# Mutating an antibody Fv against the chaperone NapD

The target was the chaperone NapD from Endozoicomonas: MTQAAEICAISGVVVRALPEQLTDVTRQLEALPGVEVHACDPQGKLVVTVEELPGEKLMVDRLTEINAVAGVLSAALIYAHQE

The starting Fv, with each chain numbered sequentially, was: VH: QVQLVQSGAEVKKPGSSVKVSCKASGGSFSEHLIHWVRQAPGQGLEYLGYIIAIVDLINYNEKFKGRVTITADKSTSTAYMELSSLRSEDTAVYYCARGLSDFNGEKTSYWGQGTMVTVSS VL: DVVMTQSPLSLPVTLGQPASISCRSSQSVLTSLGNNRLYWFQQRPGQSPRRLIYKASNRDSGVPDRFSGSGSGTDFTLKISRVEAEDVGVYYCMQSRESPPTFGQGTKLEIK

Co-folded model of the target and the binder:
């Protein structure tokens, strides 16, 4: 039985990526658990949200995964909102 | 309390440009998406674009084919939307808004009062 | 662009009766997280719009519980369980799943 998710925190993250790889980077980012792409521009900036689920230390792990996506140059926290 | 206060109404001739300001107060500014939306008289809402000032990320609705320019000044907490090569069909109320989507976890939206731009010869 | 189609476009309702507004998107607005990036706005006569519902079914702060949103993927509904005089206005759905965000045509709710 799947337990209903309760989000502990939402963070805004700016991702810088190679502009020519934006489509592939967006697809890969949106495949990561808890990550949604909300904004991007043609120069390779993306803004994503990262949702943390209960019982997991996700923020550091997700930032690591985001940085590991091919075409990602950097990822930095913009804000954090906790319940 | 967060407020968005826009510049006043403008009457413009076809072919000219208009720049509408949107000053935020009562909260943080630069990490929020600021959206621009317009509404022609008696018509629905039409999306123009957004900015998030902390990273200078700007995106435009392609419909406007480079006629729209969105900027922000973090030091004054003010966003700007400029529309060039004005046509009569650009006559509308122009709004800035925060919390159009729930990007920052917003539990409410904030809208400017609207700026009427009238384009007539 | 994702096309958002509302029905009806005009909705006369008797005070105290329910109202229902449909919104259909030309492609799914559901994310891999199970979030529908679908929003409902109300614009009272002479006022700026305000958001009522975010992520298809969550009421904004201060929105009366007679308003509810439902649906997923491409088909969404805004319901008002008992229409009050203050509910007169135009209602818009909006998607933010794909750039640019796009609005429905609006549904004008009037008291008959």
């Amino acid at each position: 039985m799947t337990q209903a998710a309760e989000i502990c925190a939402i963070s805004g993250v700016v991702v810088r990526a190679l502009p020519e790889q934006l489509t592939d980077v967006t697809r890969q980012l949106e495949a990561l658990p808890g990550v949604e792409v909300h904004a991007c521009d043609p120069q390779g900036k993306l803004v994503v949200t990262v949702e943390e689920l209960p019982g997991e230390k996700l923020m550091v792990d997700r930032l690591t995964e985001i940085n590991a996506v091919a075409g990602v140059l950097s990822a930095a926290l913009i804000y954090a909102h906790q319940e | 309390q967060v407020q968005l206060v826009q510049s006043g109404a403008e009457v413009k001739k076809p072919g000219s440009s208009v720049k509408v300001s949107c000053k935020a107060s009562g909260g943080s500014f630069s990490e929020h998406l600021i959206h621009w939306v317009r509404q022609a008289p008696g018509q629905g809402l039409e999306y123009l674009g957004y900015i998030i000032a902390i990273v200078d990320l700007i995106n435009y609705n392609e419909k406007f084919k480079g006629r729209v320019t969105i900027t922000a000044d973090k030091s004054t907490s003010t966003a700007y939307m400029e529309l060039s090569s004005l046509r009569s069909e650009d006559t509308a109320v122009y709004y800035c808004a925060r919390g159009l989507s729930d990007f920052n976890g917003e539990k409410t939206s904030y809208w400017g009062q609207g700026t009427m731009v009238t384009v007539s010869s | 662009d994702v096309v958002m189609t509302q029905s009806p476009l005009s909705l006369p309702v008797t005070l105290g009766q329910p109202a229902s507004i449909s919104c259909r998107s030309s492609q799914s607005v559901l994310t891999s997280l199970g979030n529908n990036r679908l929003y409902w706005f109300q614009q009272r006569p002479g006022q700026s719009p305000r958001r009522l519902i975010y992520k298809a079914s969550n009421r904004d702060s201060g929105v009366p519980d007679r308003f509810s949103g439902s649906g997923s993927g491409t088909d969404f509904t805004l319901k008002i369980s008992r229409v009050e005089a203050e509910d007169v206005g135009v209602y818009y759905c909006m998607q933010s799943r794909e750039s640019p965000p796009t609005f429905g045509q609006g549904t004008k709710l009037e008291i008959k």

Nothing was measured at the bench; all structures and effects on binding were computed predictions.

## Variant 1: VL R97Q

VL Arg97 in CDR-L3 formed a salt bridge with NapD Glu30. With glutamine there, the variant came out behind the starting design in the prediction. It could not be placed reliably on the target, but removing a positive charge beside a carboxylate was a plausible cause.

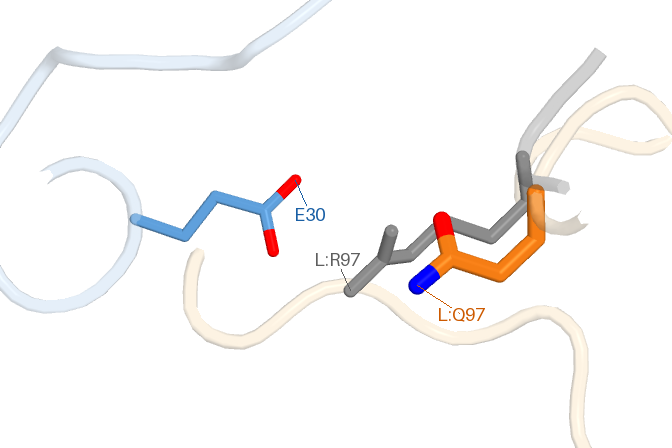
VL R97Q is shown near NapD Glu30, with the old side chain gray, the new one orange and the target residue blue. Throughout, dashed lines are the polar contacts of just the one model drawn; a bond that most other predictions lack is treated as absent in the text.

## Variant 2: VH V55E

Glutamate replaced VH Val55 in CDR-H2, which rested against NapD Val14 and hydrogen-bonded through its backbone to NapD Lys45. The prediction put this variant behind the running best, still the starting design. No dependable structure emerged, though a charged group was probably costly to bury against a nonpolar surface.

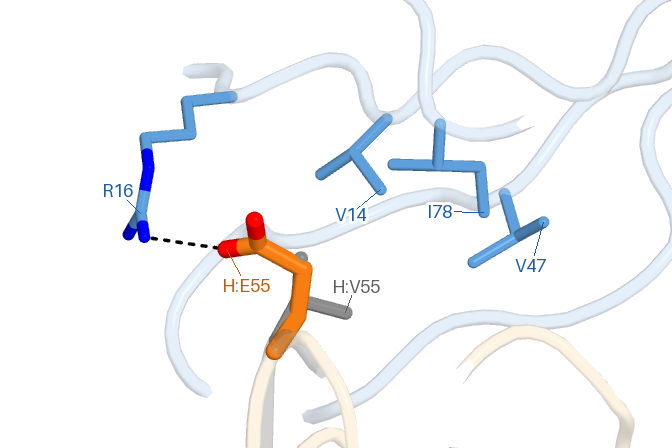
VH V55E is shown with NapD Val14, Arg16, Val47 and Ile78.

## Variant 3: VH Y50W

VH Tyr50 in CDR-H2 lay against NapD Ala39 and hydrogen-bonded to the backbone of NapD Cys40. The tryptophan variant fell far behind in the prediction, and its binding geometry was uncertain. Tryptophan lacks the hydroxyl and has a larger ring system, so it may have both broken the bond and crowded the site.

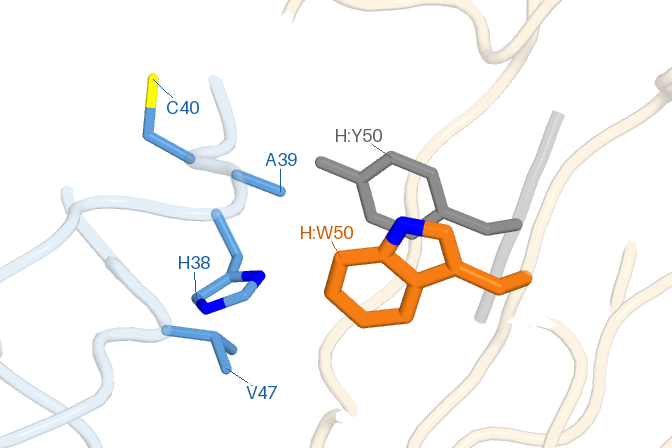
VH Y50W appears with NapD His38, Ala39, Cys40 and Val47.

## Variant 4: VL T31N

VL Thr31 in CDR-L1, which only grazed NapD Glu36, became asparagine. The variant came out about level with the running best and was not kept. Asn31 hydrogen-bonded to Glu36, and VL Lys55 gained a salt bridge to the same residue. New polar contacts must repay the cost of displacing water, and these may only have broken even.

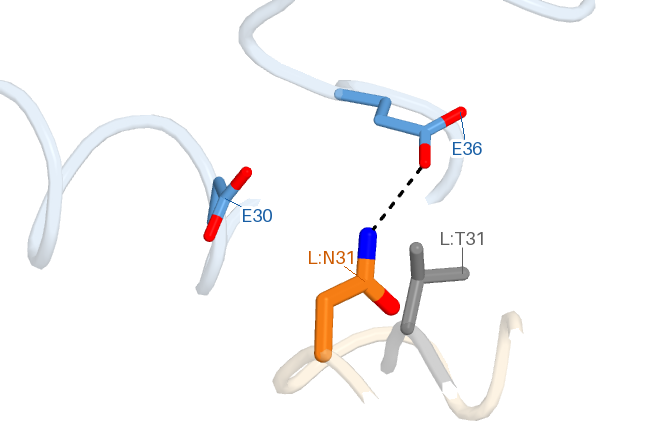
VL T31N is drawn beside NapD Glu30 and Glu36.

## Variant 5: VL T31K

The same threonine, at the fringe of NapD Glu36, became lysine. The prediction was again roughly a tie, leaving the running best unchanged.

VL Lys31 lay against NapD Glu30 and formed a salt bridge with it, while VL Lys55 switched from NapD Glu51 to Glu36. VH Ile52 and Val55 gained contact with NapD Val47 and Ile78, respectively, but VH Phe103 lost its packing and hydrogen bond with NapD Tyr79. The gains and losses perhaps cancelled.

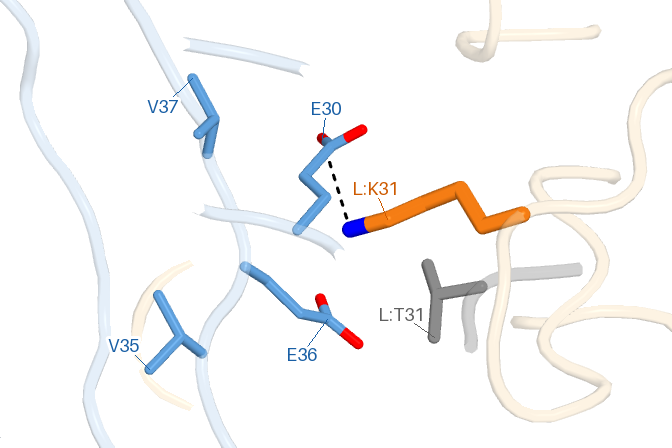
VL T31K is shown with NapD Glu30, Val35, Glu36 and Val37.

## Variant 6: VL R37N

VL Arg37 in CDR-L1 made a salt bridge with NapD Glu36 and a hydrogen bond to the backbone of NapD Val37. Asparagine left the design behind in the prediction, without a trustworthy model of the complex. The shorter, neutral side chain probably could not reproduce arginine's reach to the target backbone.

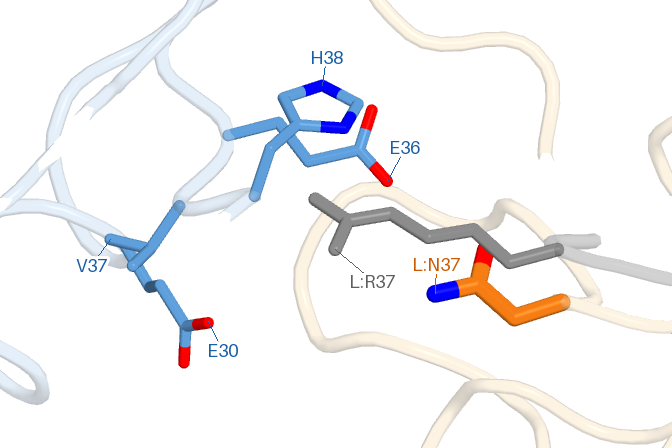
VL R37N appears with NapD Glu30, Glu36, Val37 and His38.

## Variant 7: VH N104F

Phenylalanine replaced VH Asn104, a CDR-H3 residue touching NapD Tyr79. The variant finished about even with the running best and was set aside. Phe104 also touched Tyr79, and VH Ile52 reached NapD Val47, but the backbone of VH Phe103 lost its hydrogen bond to Tyr79. An extra aromatic ring apparently offered little net benefit.

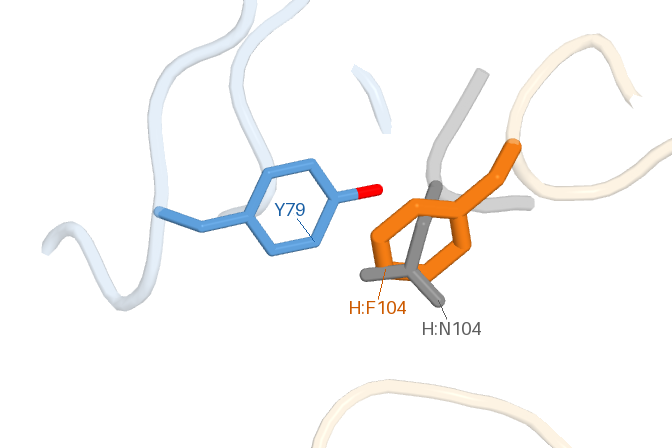
VH N104F is drawn next to NapD Tyr79.

## Variant 8: VL R97N

VL Arg97, the salt-bridge partner of NapD Glu30, was changed to asparagine. This variant came out far behind in the prediction. Its contacts could not be assigned with confidence, but asparagine is neutral and shorter than glutamine, which might explain the larger setback.

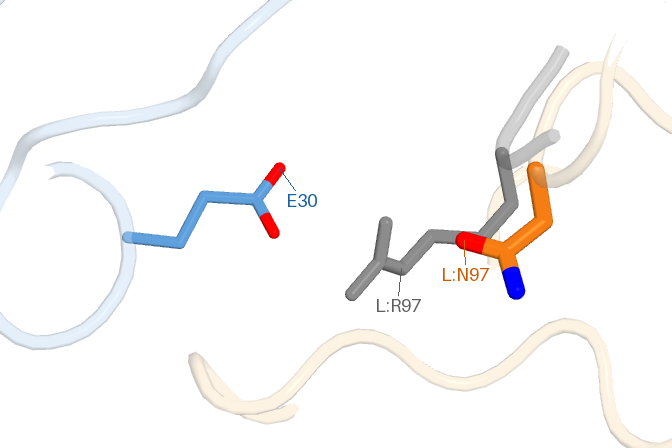
VL R97N is shown near NapD Glu30.

## Variant 9: VH E31Y and VL L33I/R37Q

VH Glu31 in CDR-H1, which brushed NapD Ile78, became tyrosine. VL Leu33 in CDR-L1, lying across NapD Gly34, Val35 and Glu36, became isoleucine, and VL Arg37, bonded to NapD Glu36 and Val37, became glutamine. The prediction placed the combination far behind and gave no reliable arrangement. Losing Arg37 was a reasonable suspect given variant 6, but no mutation here was isolated.

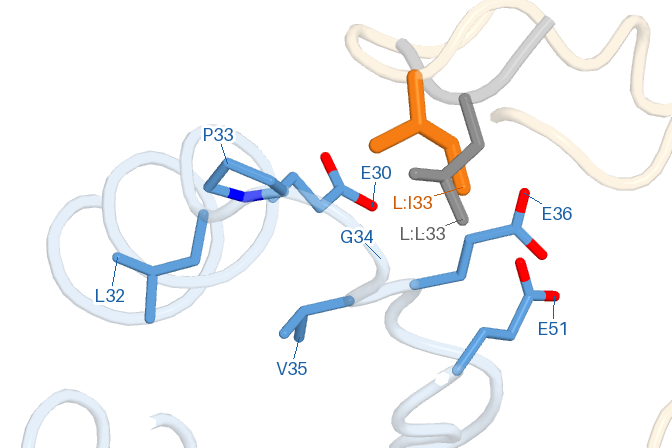
VL L33I is shown with NapD Glu30, Leu32 through Glu36, and Glu51.

## Variant 10: VL R97E

Glutamate took the place of VL Arg97, opposite NapD Glu30. The design landed far behind the running best, with no convincing placement on the target. Two neighbouring carboxylates would be expected to repel. Together with the glutamine and asparagine results, this suggested a need for a long, positively charged side chain.

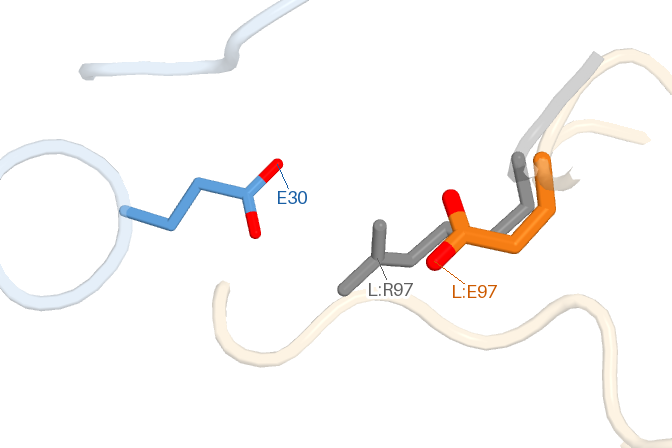
VL R97E appears beside NapD Glu30.

## Variant 11: VH N59W and VL T31H/R37H

Tryptophan replaced VH Asn59 in CDR-H2, which hydrogen-bonded to the backbone of NapD Cys40. Histidines replaced VL Thr31, lightly touching NapD Glu36, and VL Arg37, bonded to NapD Glu36 and Val37. Together they came out far behind in the prediction. The complex was too uncertain to interpret; polar contacts may have been disrupted on both antibody chains, but the effects could not be separated.

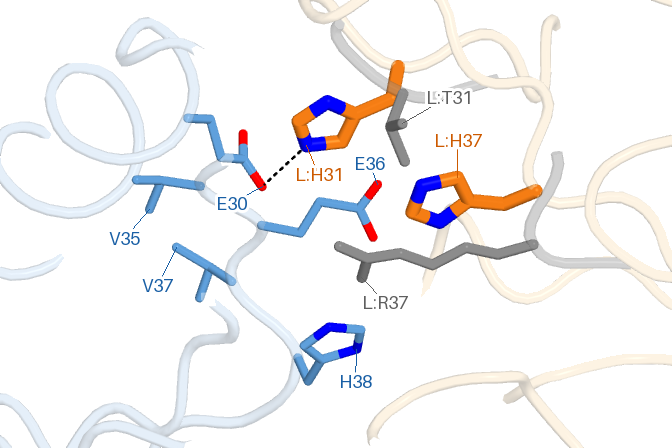
VL T31H/R37H is drawn with NapD Glu30 and Val35 through His38.

## Variant 12: VH E31W/F103L and VL R37S

VH Phe103 in CDR-H3 nestled among NapD His38, Val47, Thr49 and Tyr79, with its backbone hydrogen-bonded to Tyr79. It became leucine, while VH Glu31 near NapD Ile78 became tryptophan and VL Arg37, partner of NapD Glu36 and Val37, became serine. The variant trailed far behind in the prediction and yielded no credible contacts. The cause was unresolved, although every variant lacking Arg37 had now come out behind.

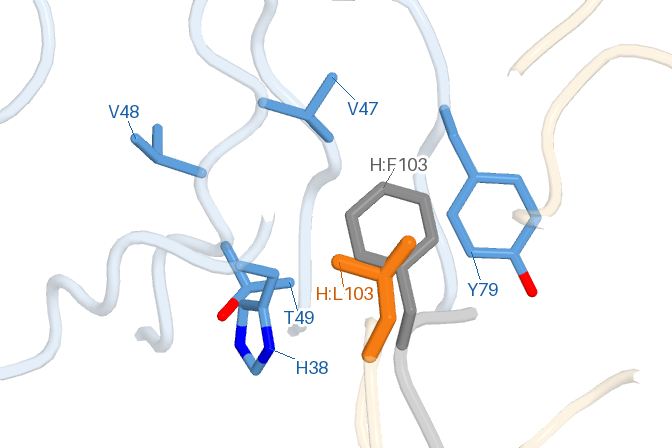
VH F103L is shown with NapD His38, Val47, Val48, Thr49 and Tyr79.

## Variant 13: VH F103P

VH Phe103, in contact with NapD His38, Val47, Thr49 and Tyr79, was changed to proline. The variant came out ahead in the prediction and became the running best.

Pro103 made no consistent contact with the target. VH Ile52 gained packing against NapD Val47, and VH Val55 against NapD Lys45 and Ile78. Meanwhile, VL Arg37 and Lys55 lost their salt bridges to NapD Glu36 and Glu51, respectively. These contacts did not clearly explain the result. Proline restricts the backbone and may have reshaped CDR-H3 so that CDR-H2 sat closer.

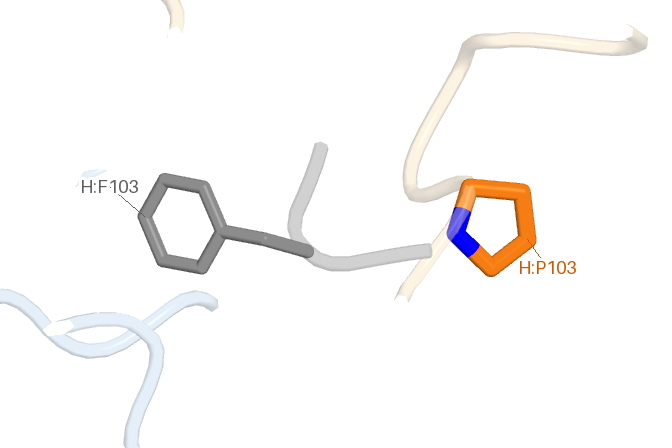
VH F103P is shown with the old binder laid onto the new pose and no NapD residue close enough to draw.

## Variant 14: VL P100I

With VH F103P carried forward, isoleucine replaced VL Pro100, a CDR-L3 residue without a persistent target contact. The prediction moved this variant ahead, making it the running best.

Ile100 had no lasting target contact either. VH Leu57 now reached NapD Val47, and VL Thr31 packed against and hydrogen-bonded to NapD Glu36. VL Leu33 lost contacts it had made in the previous design with NapD Glu30 and Ala31, and VL Lys55 lost a salt bridge to Glu36. The benefit was presumably indirect, perhaps through loop shape or the pairing of VH with VL.

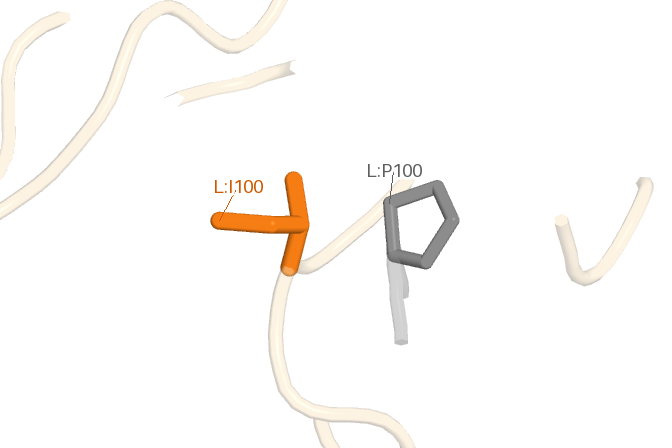
VL P100I is shown with no NapD residue near enough to draw.

## Variant 15: VH P103F/N104P/G105Q

In the running best, now carrying VL P100I, VH Pro103 touched NapD His38 and Thr49. VH Asn104 lay against NapD Tyr79 and His81 and hydrogen-bonded to Tyr79, while VH Gly105 had no regular partner. These residues became phenylalanine, proline and glutamine, respectively, undoing F103P. The variant came out far ahead in the prediction and took over as the running best.

Phe103 again met NapD His38, Val47, Thr49 and Tyr79, and Pro104 rested on Tyr79. Gln105 packed against NapD Ile10 and Tyr79 and hydrogen-bonded to the latter. VH Val55 lost its backbone hydrogen bond to NapD Lys45. The loop may have combined proline's stiffness with broader packing, though no single mutation could be credited.

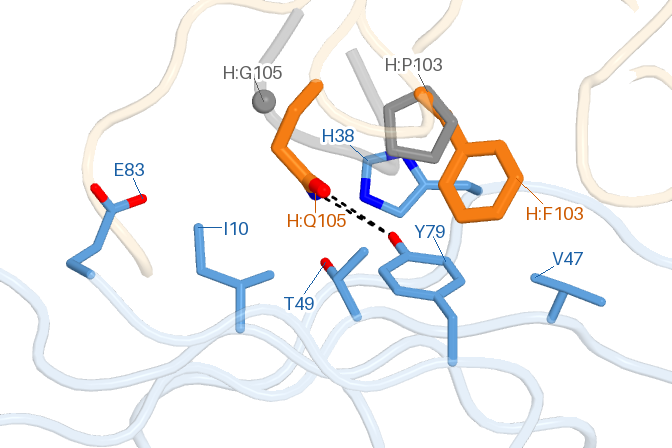
VH P103F/G105Q appears with NapD Ile10, His38, Val47, Thr49, Tyr79 and Glu83.

## Variant 16: VH N59K

Lysine replaced VH Asn59, which still hydrogen-bonded to the backbone of NapD Cys40. The prediction put the variant behind the running best, so it was dropped. Lys59 only skimmed Cys40, and VH Gln105 lost its packing against NapD Tyr79. Lysine was probably too long and flexible to reproduce the short amide's bond.

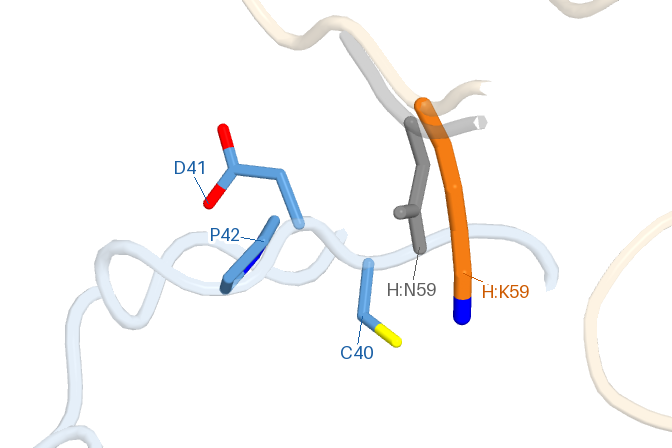
VH N59K is drawn with NapD Cys40, Asp41 and Pro42.

## VH N104P/G105Q with VL P100I

Variant 15 was the best design overall, far ahead of the start in the prediction and with a confidently modelled interface. It retained VH N104P/G105Q and VL P100I, with the original phenylalanine back at VH position 103.

Its sequence was: VH: QVQLVQSGAEVKKPGSSVKVSCKASGGSFSEHLIHWVRQAPGQGLEYLGYIIAIVDLINYNEKFKGRVTITADKSTSTAYMELSSLRSEDTAVYYCARGLSDFPQEKTSYWGQGTMVTVSS VL: DVVMTQSPLSLPVTLGQPASISCRSSQSVLTSLGNNRLYWFQQRPGQSPRRLIYKASNRDSGVPDRFSGSGSGTDFTLKISRVEAEDVGVYYCMQSRESIPTFGQGTKLEIK

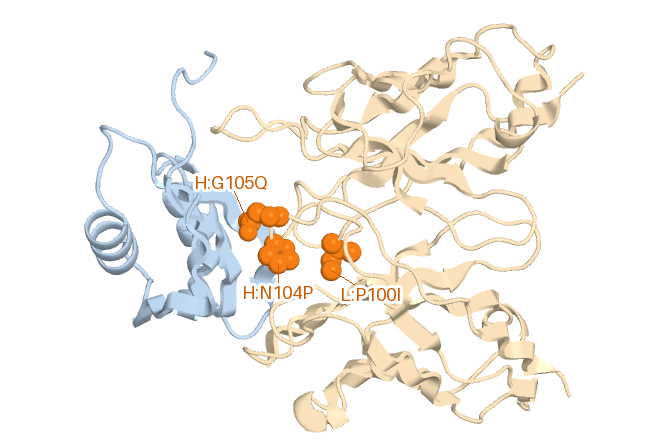
The whole final complex is shown with NapD pale blue, the Fv pale orange and the side chains that differ from the start as orange spheres.

On VH, the predictions favored a nonpolar CDR-H2 surface, with Ile52, Ile54, Val55 and Leu57 covering NapD Val14, Ala39, Leu46, Val47 and Ile78. They also favored VH Tyr50 and Asn59, both sized to hydrogen-bond to the backbone of NapD Cys40. In CDR-H3, the best combination set aromatic Phe103, rigid Pro104 and the amide of Gln105 around NapD Tyr79, although position 103 also accepted proline.

On VL, the predictions favored long, positive side chains: Arg97 for NapD Glu30, and Arg37 for NapD His38 and the Val37 backbone. The small polar VL residues Thr31 and Asn35 engaged NapD Glu36, with position 31 tolerating asparagine or lysine, while VL Ile100 seemed to help indirectly. The changes to avoid, by prediction, were replacing either arginine, putting an acid at VH position 55, and installing larger side chains at VH positions 50 or 59.